A phenylalanine closes the chain of our target, the large ribosomal subunit protein uL18 from Hyphomonas neptunium. It lies in a site that also includes a helix rich in arginine and lysine. The structures and binding effects below are model predictions, and experiments might show otherwise.

Target sequence: MKTSREKLQRRAQRVRTKLRRVAEGRPRLSVSRSHKNISVQIIDDEKGITLASASTLEKEVIASAKSSGNVEAAALVGKAIAERAKKAGVEDVVFDRGGYMFHGRVKALADAAREGGLKF

Starting minibinder: QSFLSTSEQIRITESMIHAVQRRLRSGKLSERESAANRMILMTLLQIVLPLYERQAEEEDAEAENQ

Modelled complex:
């Protein structure tokens, strides 16, 4: 029997494949979430490299937040990835929420990233 | 709101994406036109992504009920 995590991974994989095909290699803003942390990468799938990343595991990113697992921390990660993307010369990305629902921490990250200048 | 299925909405959106991509690759656009079409492409990709996610959710729900 497949676990809930395995079902999410398979769904995210199907979506990622379709998106890559239609986007013709545009970088992905890929979200990964656990109970305690949220992280994000901008991935160039053609080159197999990460162009920028940000995570609640980085103390400097979440220095002003009381917890790594809340909406405030996710927003800080969103702001950080937007700043780092600009430095990497990336403005246009495709948002890949990894099968997660678009609310809570994922929504806060996305909203902050858009506010910081990322386009998706 | 829409009476179109998820699959129909995807096909329509992908058609628009492909048209914009063809324009961008044509070599006939000015810099301003290219920027505008890249913005349109971003919007269409933002529209199609949740449709792909909904389609995958529907596929999983169907599989669970078999």
């Amino acid at each position: 029997m497949k676990t809930s995590r395995e079902k999410l991974q398979r769904r995210a994989q199907r979506v990622r494949t379709k998106l890559r095909r239609v986007a013709e290699g545009r970088p992905r803003l890929s979200v990964s979430r656990s109970h305690k942390n949220i992280s994000v990468q901008i991935i160039d799938d053609e080159k197999g490299i990460t162009l920028a990343s940000a995570s609640t595991l980085e103390k400097e990113v979440i220095a002003s937040a009381k917890s790594s697992g809340n909406v405030e921390a996710a927003a800080l990660v969103g702001k950080a990835i937007a700043e780092r993307a600009k430095k990497a010369g990336v403005e246009d990305v495709v948002f890949d929420r990894g099968g997660y629902m678009f609310h809570g921490r994922v929504k806060a990250l996305a909203d902050a990233a858009r506010e910081g200048g990322l386009k998706f | 709101q829409s009476f179109l299925s998820t699959s129909e909405q995807i096909r329509i959106t992908e058609s628009m994406i492909h048209a914009v991509q063809r324009r961008l690759r044509s070599g006939k656009l000015s810099e301003r036109e290219s920027a505008a079409n890249r913005m349109i492409l971003m919007t269409l990709l933002q529209i199609v992504l949740p449709l792909y996610e909904r389609q995958a959710e529907e596929e999983d729900a169907e599989a669970e009920n078999q």

The binder uses two helices. On the first, I17 and Q21 meet target V22, and R25 pairs with target E24. On the second, M42 touches the terminal phenylalanine, F120, while Y52 lies against target V15, K18, L19 and V22. Further along, binder E59, D60 and E64 form salt bridges with target K7, R11, R14 and K18. Each round mutates the template, meaning the best design so far.

## Round 1: position 42

M42F in the binder, compared with the starting template, is predicted to produce tighter binding. The methionine reaches only target F120, whereas the phenylalanine also meets F95, F102 and R114. A flat ring probably suits this aromatic cluster well enough to offset contacts lost at binder I17, L45 and Y52. M42F joins the template.

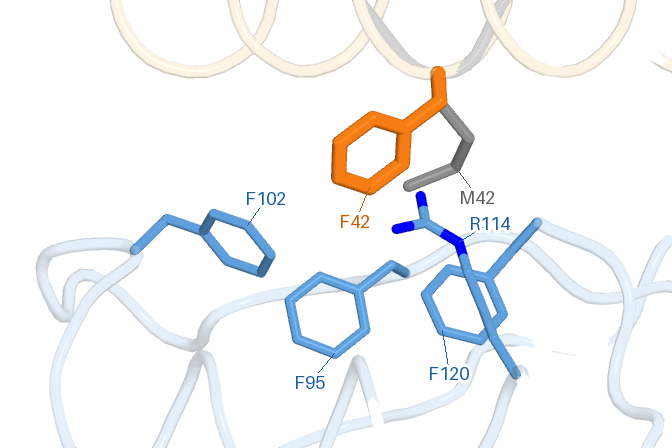
M42F, with the old binder laid onto the new pose, shows the old side chain in gray, the new in orange, and target F95, F102, R114 and F120 in blue. Throughout, dashed lines are the polar contacts of just the one model drawn; the text follows the consensus of the predictions, so the two can differ.

## Round 2: position 25

Relative to the template, R25M seems to disfavor complex formation in the model. The arginine forms a salt bridge with target E24, while the neutral methionine finds no lasting partner. Binder I17 regains target V22, but F42 loses target R114. The missing charge pair is the likeliest cost, and R25 stays.

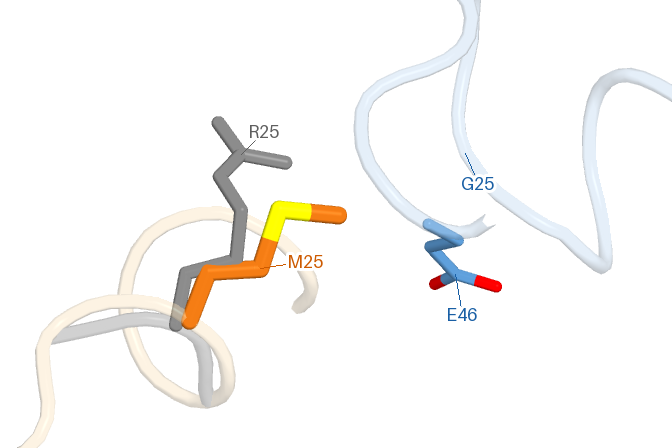
R25M is shown with target G25 and E46, the old binder laid onto the new pose.

## Round 3: position 57

Against the template, the E57D variant ties on predicted affinity. The glutamate rests against target R11, and the shorter aspartate forms a salt bridge with it. However, binder D60 loses its own bridge to R11, so the acids may simply be trading a partner. The template keeps E57.

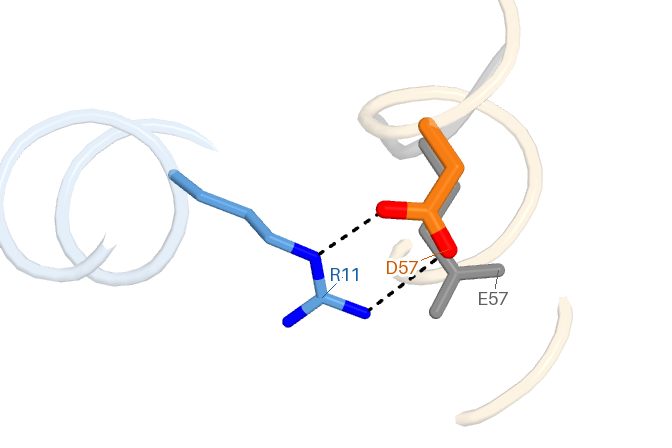
E57D is shown with target R11.

## Round 4: position 64

With E64P in place, the binder is expected to match the template. By now the glutamate only grazes target K7, and the proline makes no persistent contact. So near the chain's end, there is probably little binding or helix to lose. The mutation is not kept.

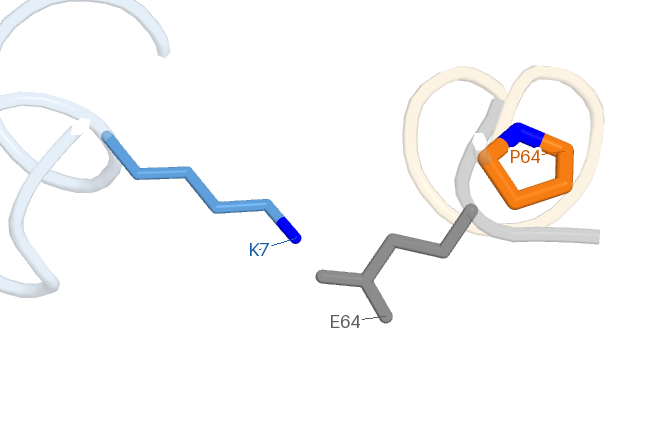
E64P is shown with target K7.

## Round 5: position 46

Q46I, compared with the template, produces looser predicted binding. The glutamine, on the second helix, brushes target F95 and R97, while the isoleucine sits against F102. The contacts do not explain the loss, though they show that a new hydrophobic contact need not help. Q46 stays.

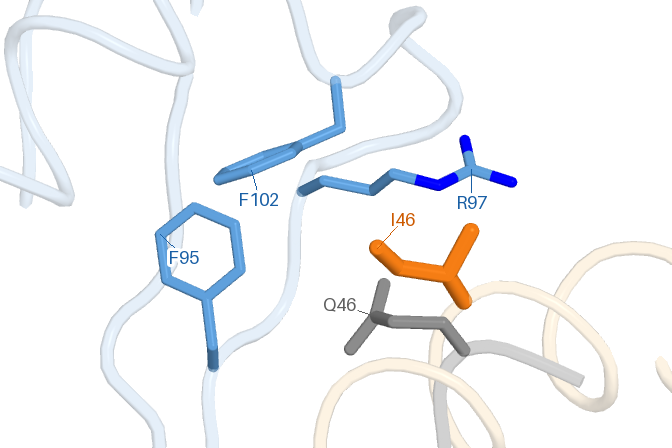
Q46I is shown with target F95, R97 and F102.

## Round 6: position 53

Relative to the template, E53P appears to disfavor the modelled complex. Both residues touch target V15, but only the glutamate pairs with R97. Proline also lacks the backbone NH needed within a helix. Either effect could outweigh the contacts gained at binder E14, I17 and L45, and E53 is retained.

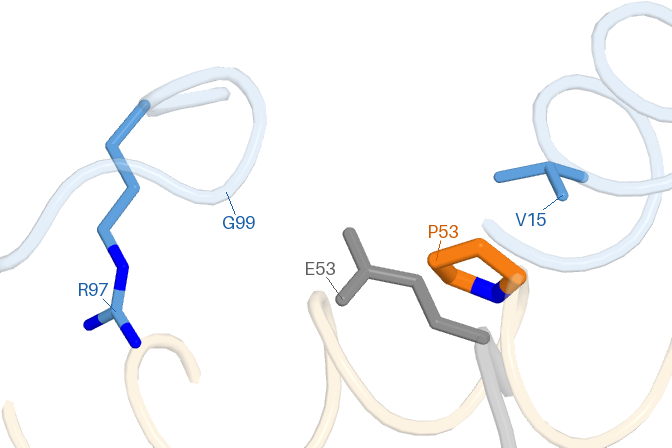
E53P is shown with target V15, R97 and G99.

## Round 7: position 52

Against the template, the Y52L variant loses heavily on predicted affinity. The tyrosine lies across target V15 and K18. With leucine, the binder cannot be placed reliably, so there are no new contacts to read. Hydrophobic character alone seems insufficient here, and Y52 stays.

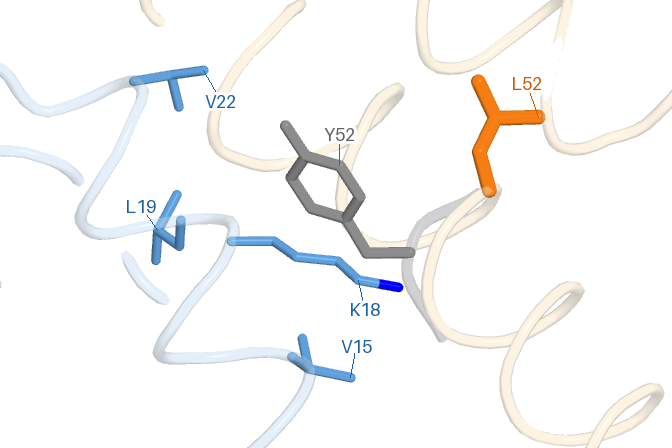
Y52L, laid onto the earlier design's pose, is shown with target V15, K18, L19 and V22.

## Round 8: positions 14, 49, 59 and 60

With E14P+L49V+E59L+D60E in place, the binder is predicted to underperform the template by a wide margin. In the template, E14 skims target V22, L49 meets R97, E59 pairs with R14 and K18, and D60 pairs with R11 and R14. The variant has no dependable pose. A proline in the first helix and a lost charge at position 59 are both suspects, but the four changes cannot be separated. None is kept.

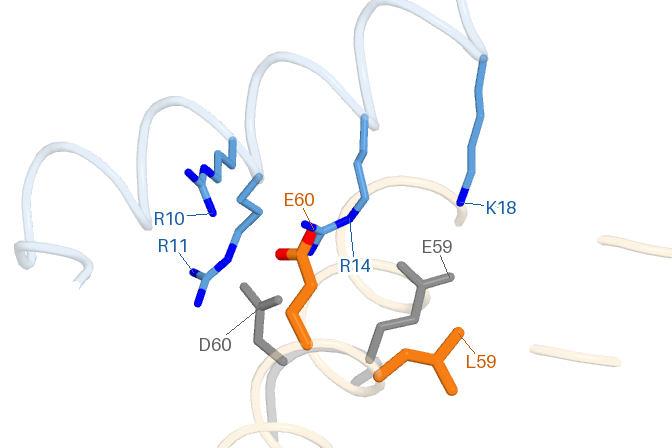
E59L and D60E, laid onto the earlier design's pose, are shown with target R10, R11, R14 and K18.

## Round 9: position 42

F42W, compared with the template, is computed to produce looser binding. Of the phenylalanine's target partners, F95, F102, R114 and F120, the tryptophan holds only the last, just as methionine did. The larger ring presumably fits the cluster less well, so shape matters as well as aromaticity. F42 remains.

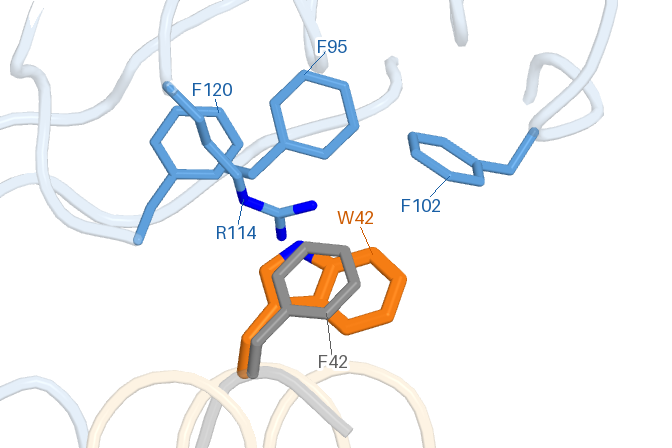
F42W is shown with target F95, F102, R114 and F120.

## Round 10: position 52

Relative to the template, Y52A seems to strongly disfavor complex formation in the prediction. Alanine leaves only a methyl group where the ring covered target V15 and K18, and no trustworthy pose emerges. Together with the leucine result, this suggests that a broad side chain is needed. Y52 stays.

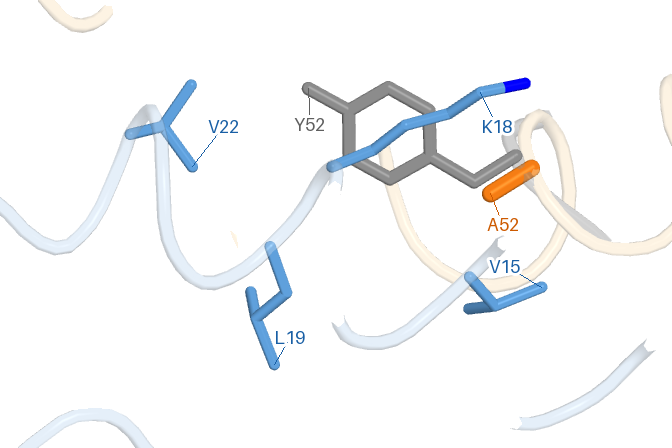
Y52A, laid onto the earlier design's pose, is shown with target V15, K18, L19 and V22.

## Round 11: position 52

Against the template, the Y52S variant loses by a large margin on modelled affinity. Serine offers a hydroxyl without the ring or its reach toward target V15 and K18, and the pose is again uncertain. All three replacements remove the ring, which points to it as an anchor. The template is unchanged.

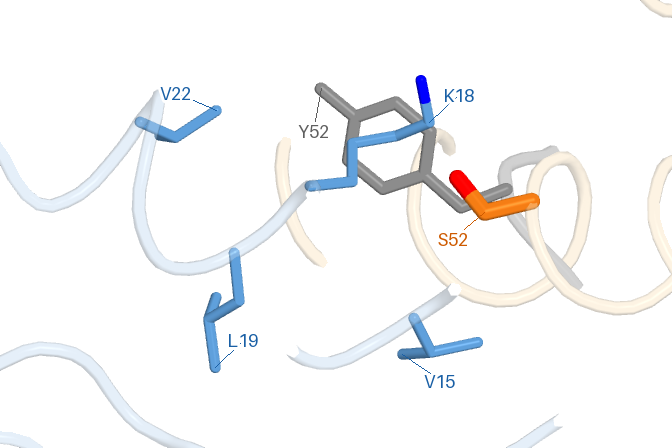
Y52S is shown with target V15, K18, L19 and V22.

## Round 12: positions 18, 35, 41 and 63

With H18Y+A35E+L41E+A63E in place, the binder is predicted to far outperform the template. On the first helix, H18 only brushes target V22, whereas Y18 rests on it and hydrogen bonds to the backbone of target R21. On the second, E41 turns leucine's faint contact with target R26 into a salt bridge, though it also approaches the like-charged target E24.

Positions 35 and 63 have no stable partner before or after, but their added negative charge may suit this basic target. Elsewhere, binder E14 pairs with target R21, I17 and L45 meet target V22, and Y52 loses target V15. No single mutation can take the credit, and all four enter the template.

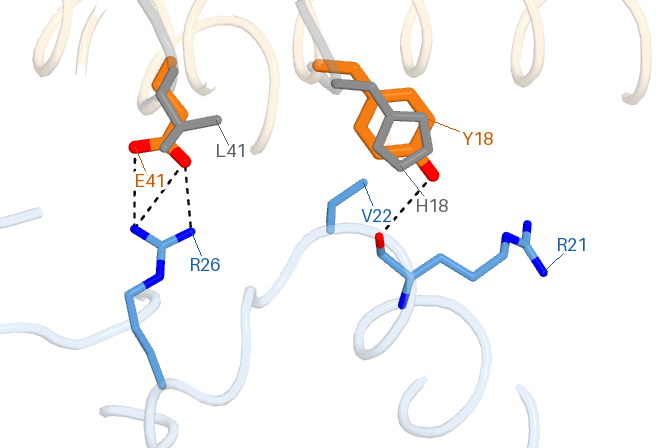
H18Y and L41E are shown with target R21, V22 and R26.

## Round 13: position 18

Y18R, compared with the new template, produces equivalent predicted binding. The arginine gives up the tyrosine's hydrogen bond and only skims target R21 and V22, while binder E14 gains contact with V22. The tie suggests that the tyrosine's contacts are not essential to the previous gain. Y18 is retained.

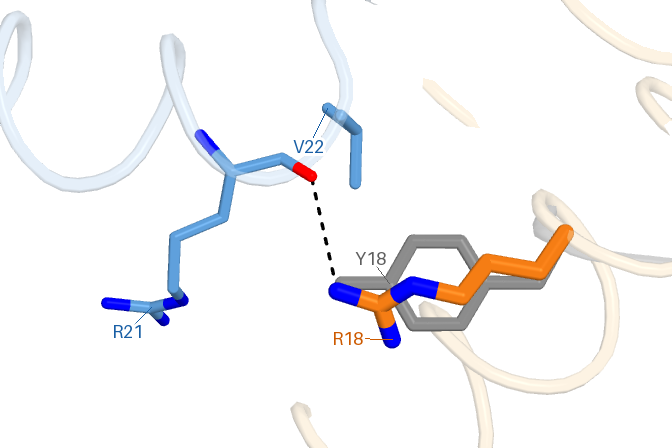
Y18R is shown with target R21 and V22.

## Round 14: position 45

Relative to the template, L45V seems to favor formation of the modelled complex. The leucine presses against target V22, whereas the valine lightly touches L19, V22 and F95. A smaller side chain may let the second helix settle more comfortably, although the contacts do not establish this. L45V is carried forward.

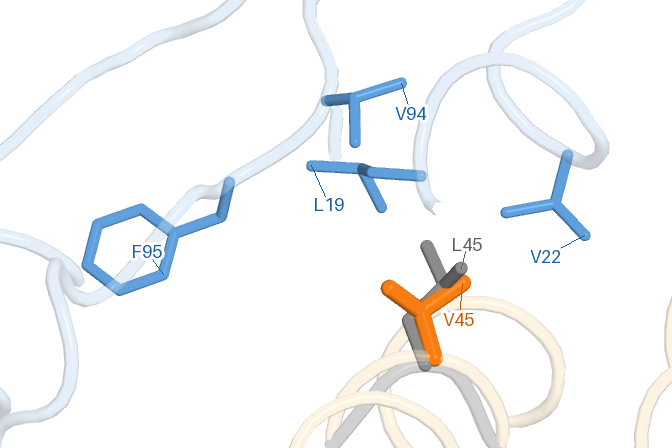
L45V is shown with target L19, V22, V94 and F95.

## Round 15: position 41

Against the template, the E41D variant ties on computed affinity. Aspartate keeps the salt bridge to target R26 and avoids the close approach to target E24. Binder Y18 and E14 gain contacts, but Q21 loses its hold on target V22 and E24, and M39 loses target R114. These changes may cancel, and E41 stays.

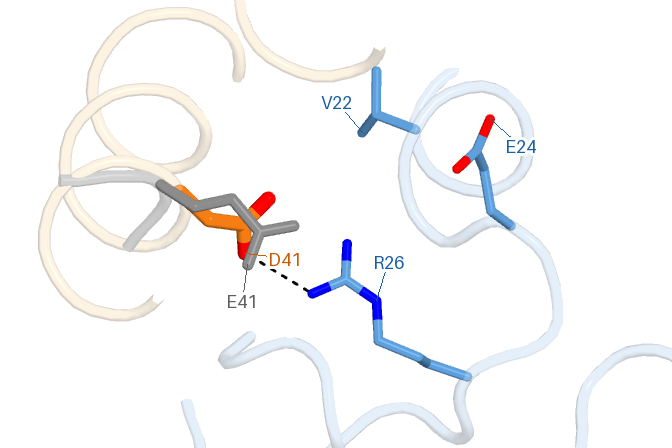
E41D is shown with target V22, E24 and R26.

## Round 16: positions 14, 21, 38 and 60

With E14Y+Q21W+R38I+D60N in place, the binder is expected to fall far short of the template. The mutations remove the acids that pair with target R21 (E14) and with R11 and R14 (D60), along with Q21's hydrogen bond to the target V22 backbone. R38I removes a positive charge beside target K119. No credible pose results. The lost polar contacts plausibly outweigh any relief from repulsion, but we cannot single out one cause, and the set is dropped.

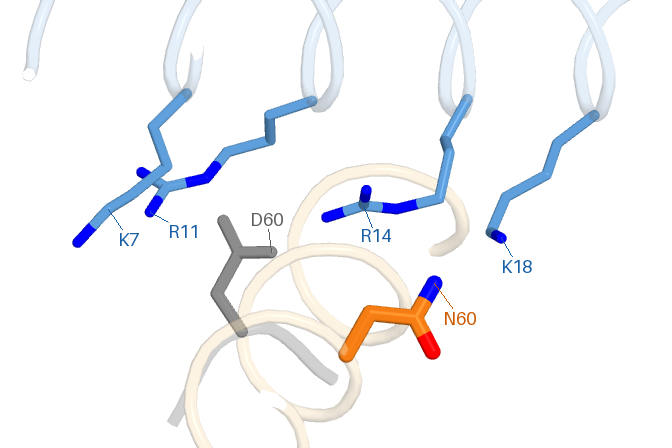
D60N, laid onto the earlier design's pose, is shown with target K7, R11, R14 and K18.

## What the predictions favor

The best design overall carries H18Y+A35E+L41E+M42F+L45V+A63E. It is predicted to bind far better than the start, and its interface is modelled with confidence.

Final sequence: QSFLSTSEQIRITESMIYAVQRRLRSGKLSERESEANRMIEFTLVQIVLPLYERQAEEEDAEEENQ

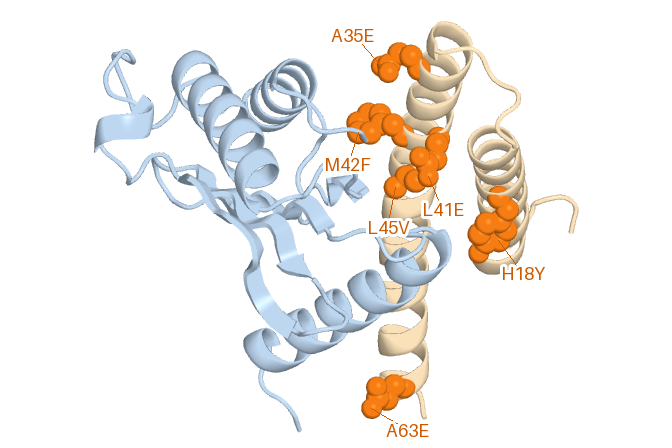
The final complex shows the target in pale blue, the binder in pale orange, and side chains that differ from the start as orange spheres.

For this target, the predictions favor two aromatic anchors on the binder's second helix. Position 42 does best with phenylalanine among target F95, F102 and F120, and position 52 with tyrosine, which finally lies against target K18 and L19. Between them, valine is preferred to leucine at 45, and glutamine to isoleucine at 46.

Around these anchors, the favored design matches the target's charges. Binder R25 meets target E24, E53 meets R97, and either acid at 41 meets R26. Binder E14, E59 and D60 face the target's basic helix, though they were only changed in groups. Positions 18, 57 and 64 tolerate the substitutions tried.

The predictions argue against removing the ring at 52, enlarging it at 42, losing the positive charge at 25, placing proline at 53, or stripping several polar contacts at once.